The target was a bacterial CSD domain-containing protein.

Target sequence: MPKGTIRRLMDRGFGFIKTEQEEDLFFHRNDIEGVEFNSLNEGQEVEFERGQGRDGRPAAVKVRLAQPEGE

Starting antibody Fv, numbered sequentially along each chain: VH: EVQLVQSGAEVKKPGSSVKVSCKASGGTSTYIYTSWVRQAPGQGLEWMGAIVPDLGFLNYAQKFQGRVTITADESTSTAYMELSSLRSEDTAVYYCARIVLGKYGTTYWGQGTLVTVSS VL: NFMLTQPHSVSESPGKTVTISCTRSSGNIRYKSVQWYQQRPGSAPTTVIYENNQRPSGVPDRFSGSIDSSSNSASLTISGLKTEDEADYYCQSSDNSSDDIVFGGGTKLTVL

In silico complex, binder last:
């Protein structure tokens, strides 16, 4: 599972994930799983899949908080 | 890297408007967050608002709501800030500050534009 | 809406260490990144710390940043003070609900 760190959250329902690549990966609130957008914080680790947004630009989909233990 | 060049100093009468430009050089990017920040003589930094054209994001500080207009022309990599109904307390240095949301965490600052409002 | 409160001024001797505080009035400081800017007289601000504790290229490692959730504050620490560090320092963060950017009031650092 690709992992990254939330670098930026914007209240209109967007965010950016810092990954191993130079460019951060955009995500929309509708592509989050298991949590509400408003419960996310910058600096949190997430798991995601690479996909496309509504306009065809690269985006993270199936975004969820990373599970460091316990499963 | 990124260089931000702002338009020159202006002297304005009370009640008029001013429009300051901020042109970026040194590449192309998406999700460019441009803030406008001012600093009155001897005072601190005051955020006025920001724009991210690609996201349709436009946010004004409540203090300036109704008097400030922030726009961008992506074809020229230029952002604009227009402040209307000028008063003497609007005398300040106006800065643009830019971050590329998808590439870099550090903020780049323009050189500042002095706007003097005198009666 | 929230405020970031900084001391108005701090002073310390060359070679010593100074810490400038930045206290957030509401909302947890850990949830939005804190930036620190240095502004020398007559100049535009420059970034010395971003994302709480990261240094831009060219900023000496004697500048460091930290956050403390228990006091809801951020700190800029400058060790090995030099006279060239004499400047105004501003912290900055953003609001969780409005995306508004908020600056601290600024701290004048004097190096004796």

Nothing here was measured, and every structure and outcome is a computed prediction.

The first mutant carried heavy-chain F57Y in CDR-H2, and its predicted effect was to strengthen binding. Both rings rested against target M10 and R12, and the added hydroxyl formed no evident hydrogen bond. Elsewhere, heavy-chain L101 gained contact with target M10, so the benefit may have come from a closer fit around that methionine. This mutant became the current lead.

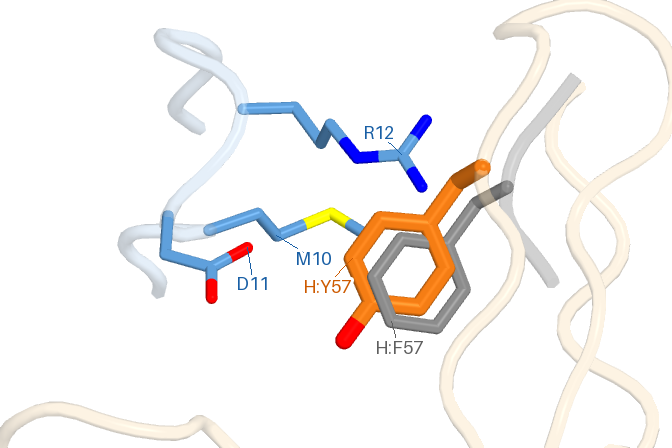
Heavy-chain F57Y, with the old side chain in gray, the new one in orange, and target M10, D11 and R12 in blue. Here and below, any dashes link polar atoms that lie close in one sampled model; the description keeps to bonds found in a majority of the models.

Against the current lead, the heavy-chain L101G mutant in CDR-H3 was predicted to be a far weaker binder. The leucine had lain against target R8, M10 and F16, whereas the glycine mutant could not be placed reliably on the target. Removing the side chain probably emptied a hydrophobic contact and loosened the loop. Leucine was retained.

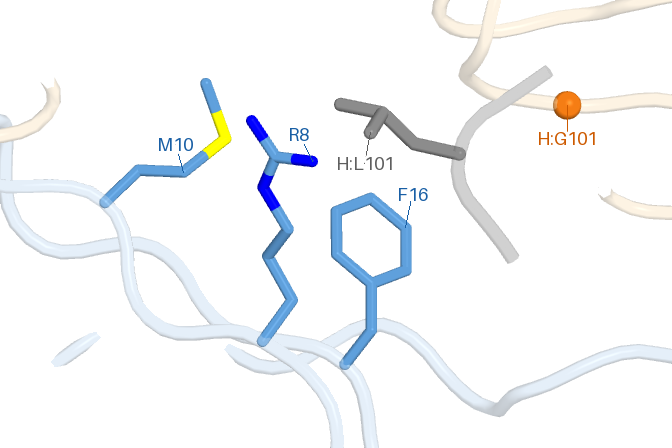
Heavy-chain L101G, overlaid on the earlier design's pose, with target R8, M10 and F16.

When the binder carried heavy-chain L101D instead, its computed affinity fell steeply. Again, no dependable binding arrangement emerged. Aspartate might in principle have paired with target R8, but burying a charge beside target M10 and F16 probably cost more than such a pair could return. The substitution was dropped.

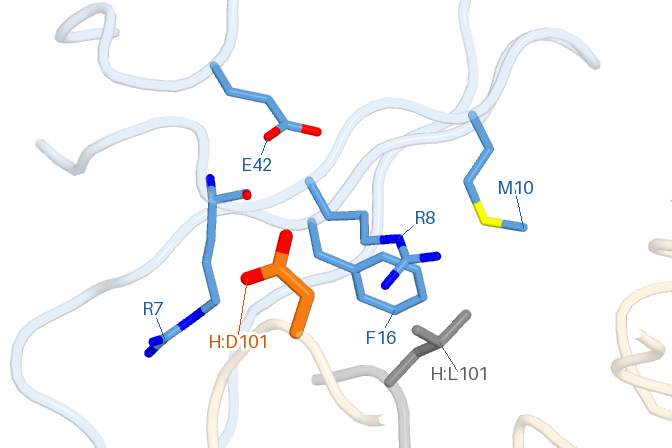
Heavy-chain L101D, overlaid on the earlier design's pose, with target R7, R8, M10, F16 and E42.

With heavy-chain D54G in CDR-H2, the binder was predicted to underperform the current lead. The aspartate had formed a salt bridge with target R57, while glycine made no lasting contact. Loss of this charge pair was the likeliest cause, and aspartate stayed.

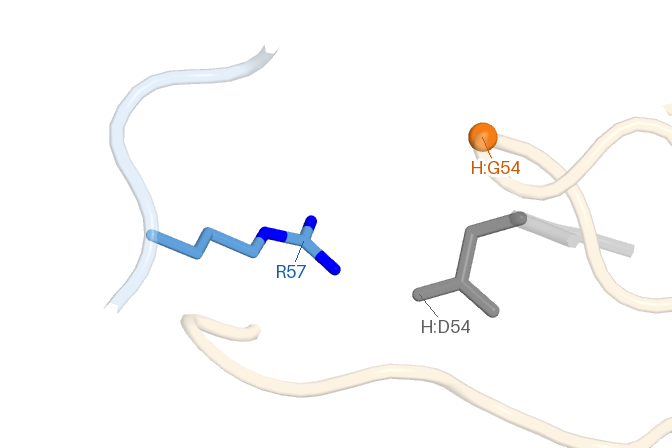
Heavy-chain D54G beside target R57.

The modelled effect of light-chain I101A, in CDR-L3, was to leave binding about as it was. Neither isoleucine nor alanine consistently reached the target, which probably explained why the smaller side chain was tolerated. The current lead was unchanged.

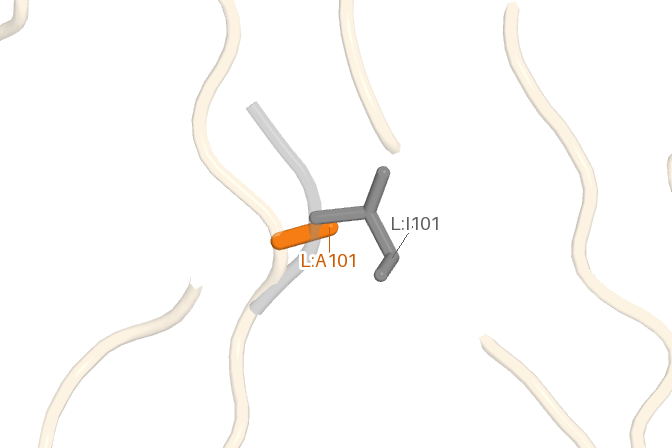
Light-chain I101A, with no target residue near enough to draw.

Compared with the current lead, heavy-chain Y31F in CDR-H1 gave a much weaker predicted binder. Tyrosine had contacted target F16, F26 and R57, and phenylalanine no longer reached F26. Heavy-chain L55 also lost target F26, heavy-chain D54 lost its salt bridge, and heavy-chain L58 lost a backbone hydrogen bond to target R12. A backbone bond gained between light-chain Y31 and target E42 did not compensate. The hydroxyl had no identified partner, but may have helped seat the ring and the neighbouring CDR-H2. Tyrosine was kept.

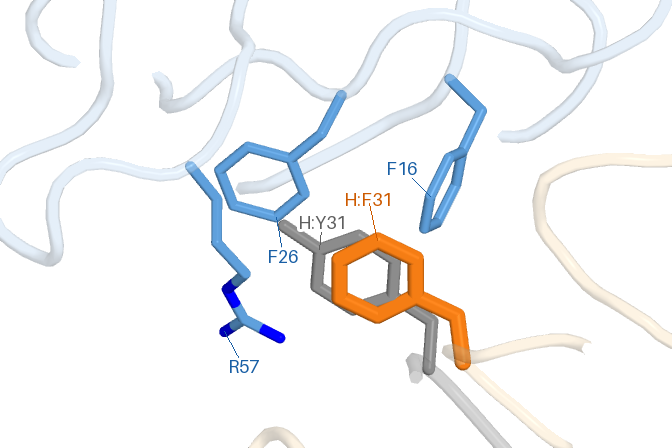
Heavy-chain Y31F with target F16, F26 and R57.

With the CDR-L1 substitution light-chain Y31N, predicted affinity fell. The tyrosine had only grazed target E42, whereas asparagine hydrogen-bonded to target N41 and the backbones of L40 and E42. Light-chain K32 and S33 gained contacts too. However, heavy-chain Y31 and L55 both lost target F26, and heavy-chain L101 lost target M10. The new polar contacts apparently came at the expense of more valuable hydrophobic ones, and the mutant was set aside.

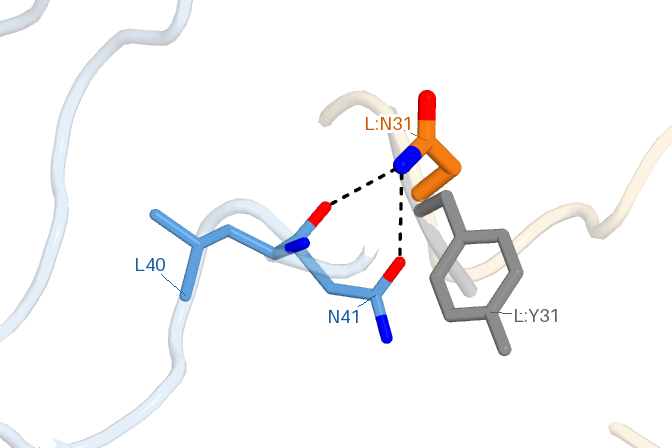
Light-chain Y31N with target L40 and N41, the old binder overlaid on the new pose.

With heavy-chain L101W in place, the binder was computed to fall far short of the current lead. Tryptophan still met target R8 and F16 but lost M10. The backbone bond from heavy-chain G102 to target D24 disappeared, as did the salt bridge from light-chain K32 to target E42, although new contacts formed, including one from heavy-chain T30 to target E23. Taken with glycine and aspartate, this suggested a site suited to a medium-sized hydrophobic side chain. Leucine again remained.

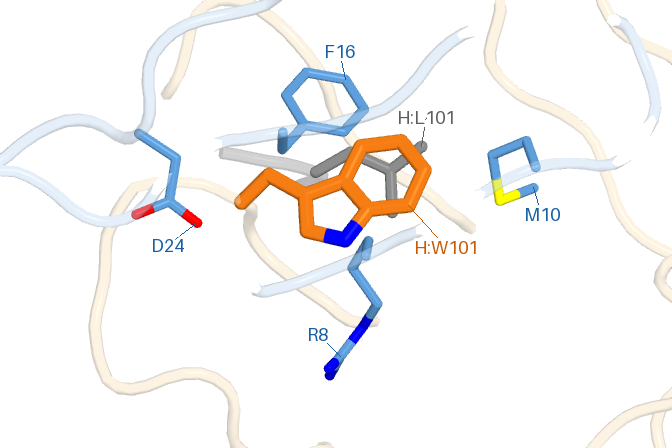
Heavy-chain L101W with target R8, M10, F16 and D24.

The predicted effect of light-chain K32V, in CDR-L1, was to weaken binding. Lysine had lain along target E42 and formed a salt bridge with it. The short, uncharged valine scarcely reached that glutamate, so both length and charge probably mattered. Lysine was retained.

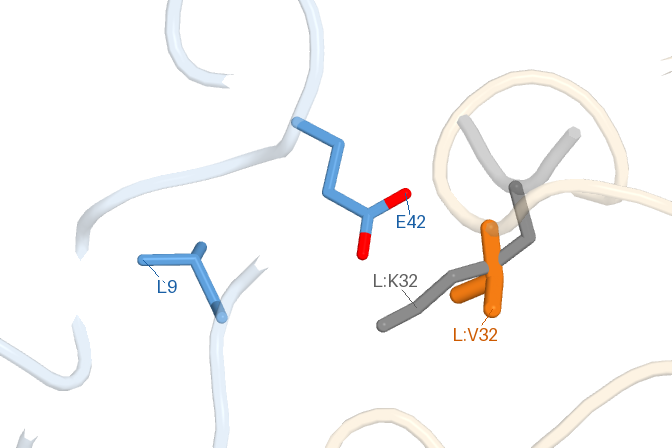
Light-chain K32V with target L9 and E42.

Relative to the current lead, heavy-chain Y33E in CDR-H1 was expected to give the weaker binder. Glutamate turned a marginal contact with target R8 into a salt bridge, but CDR-H3 lost contacts: heavy-chain L101, G102 and K103 gave up interactions with target M10, D24 and E23, respectively. That disturbance seemed to outweigh the new charge pair, and the substitution was not kept.

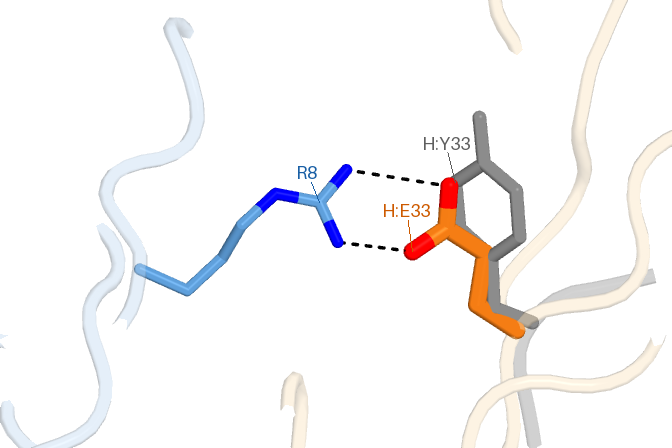
Heavy-chain Y33E beside target R8.

When the binder carried heavy-chain Y104R in CDR-H3, its predicted affinity rose. Tyrosine had leaned on target K18, while arginine lay against both R7 and K18 despite their like charges. Heavy-chain L101 also gained a backbone hydrogen bond to target R8. The wider contact probably outweighed the repulsion, which nearby acidic target residues may have softened. This mutant became the current lead.

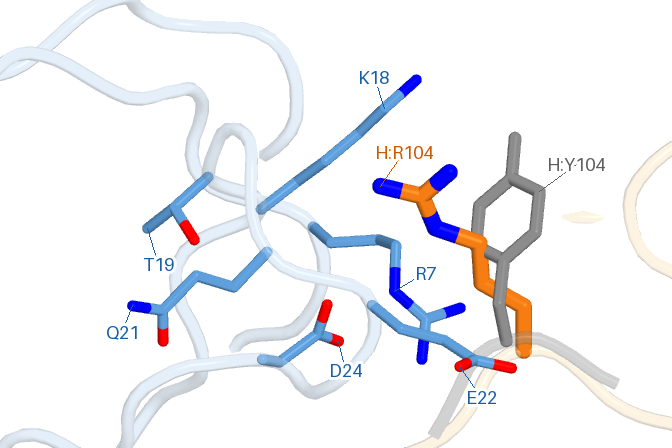
Heavy-chain Y104R with target R7, K18, T19, Q21, E22 and D24.

With heavy-chain I99L in CDR-H3, the binder was predicted roughly to match the current lead. Leucine settled against target R8, which isoleucine had only brushed, but heavy-chain R104 lost its close fit against target K18. The two changes may have cancelled, and isoleucine stayed.

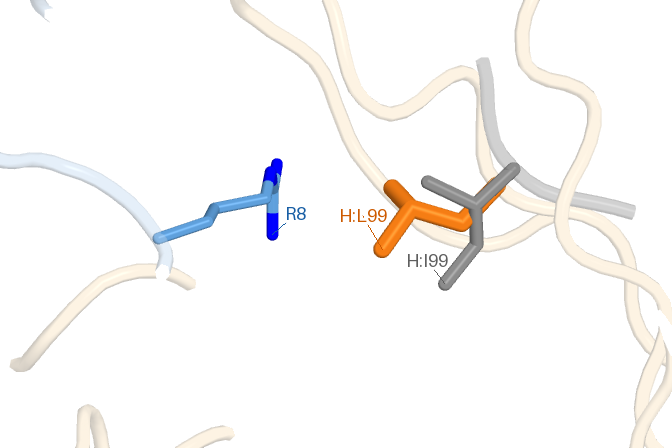
Heavy-chain I99L beside target R8.

Light-chain Y31F left computed binding essentially unchanged. Phenylalanine rested against target N41, replacing the tyrosine's slight contact with target E42. Alongside the asparagine result, this suggested that the ring was useful here and the hydroxyl dispensable. The substitution was not carried forward.

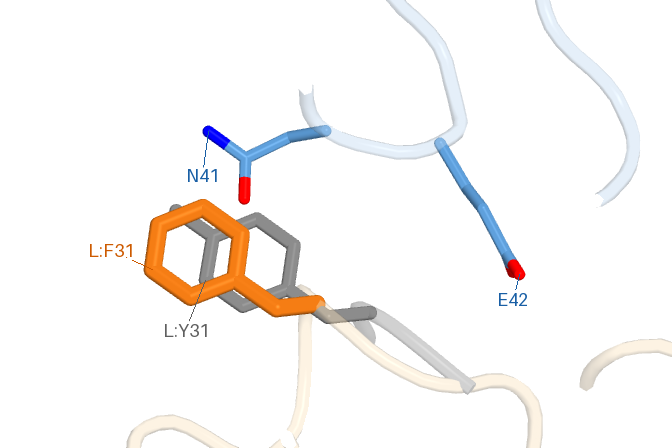
Light-chain Y31F with target N41 and E42.

Against the current lead, the heavy-chain G102N mutant in CDR-H3 was predicted to be the stronger binder. Asparagine preserved glycine's backbone hydrogen bond with target D24 and added close contact with target F16 and D24. Heavy-chain R104 also gained a hydrogen bond to the backbone of target E22. The side chain apparently filled unused space without dislodging the loop, and this mutant became the current lead.

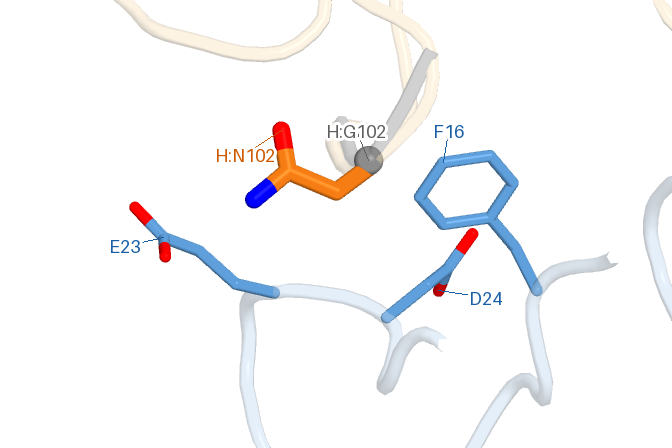
Heavy-chain G102N with target F16, E23 and D24.

Once the binder carried heavy-chain R104E, its modelled affinity fell. In the current lead, arginine touched target R7 and K18, hydrogen-bonded to the backbones of target T19, Q21 and E22, and formed a salt bridge with target D24. Glutamate kept only the R7 contact. Although an acid might seem suited to those basic neighbours, it could neither donate hydrogen bonds to backbone carbonyls nor pair with aspartate, which probably explained the loss. Arginine was retained.

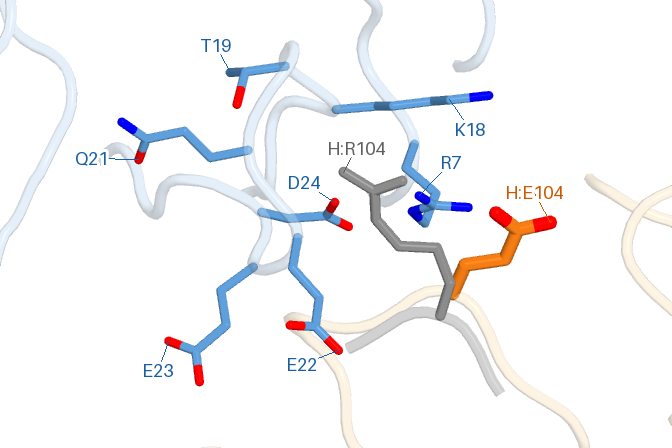
Heavy-chain R104E with target R7, K18, T19, Q21, E22, E23 and D24.

With heavy-chain G56A in CDR-H2, the binder was predicted to be about level with the current lead. Neither residue held a persistent contact with the target, so the added methyl group seemed to matter little. Glycine stayed.

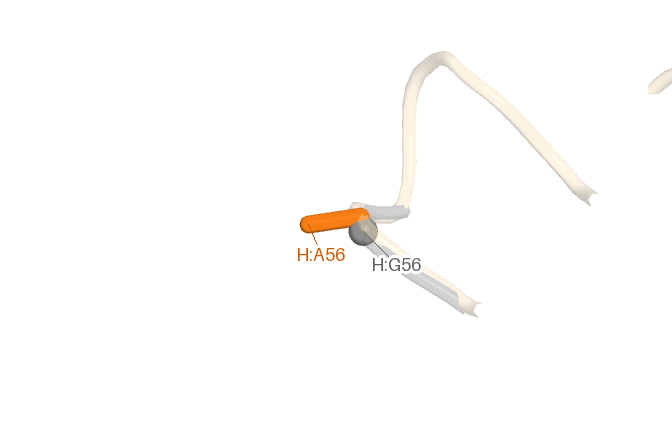
Heavy-chain G56A, with no target residue near enough to draw.

The best design overall combined heavy-chain F57Y, G102N and Y104R. It was predicted to bind far better than the starting antibody, and its interface was modelled with confidence.

Final sequence: VH: EVQLVQSGAEVKKPGSSVKVSCKASGGTSTYIYTSWVRQAPGQGLEWMGAIVPDLGYLNYAQKFQGRVTITADESTSTAYMELSSLRSEDTAVYYCARIVLNKRGTTYWGQGTLVTVSS VL: NFMLTQPHSVSESPGKTVTISCTRSSGNIRYKSVQWYQQRPGSAPTTVIYENNQRPSGVPDRFSGSIDSSSNSASLTISGLKTEDEADYYCQSSDNSSDDIVFGGGTKLTVL

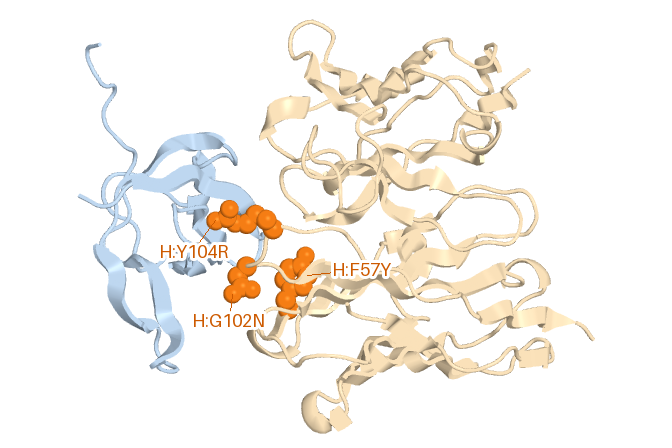
The final complex, with the target in pale blue, the binder in pale orange, and side chains that differ from the start as orange spheres.

The predictions favored a binder that covered the target's hydrophobic M10, F14, F16 and F26. Heavy-chain L101 and Y31 were the most sensitive positions tested, the first calling for a medium-sized hydrophobic side chain and the second for tyrosine over phenylalanine. Heavy-chain L55, Y57 and N102 extended this cover. Around it, the preferred side chains formed salt bridges: heavy-chain D54 with target R57, light-chain K32 with target E42, and heavy-chain R104 with target D24, the arginine also donating hydrogen bonds to the target backbone. Light-chain E51 paired with target R7 but was never varied.

The predictions disfavored glycine, an acid or a bulky ring at heavy-chain 101, glutamate at heavy-chain 33 or 104, asparagine in place of the ring at light-chain 31, and removal of the tested salt bridges. New polar contacts did not pay when they came with lost hydrophobic ones, and the favored substitutions added contact while leaving the central interface intact.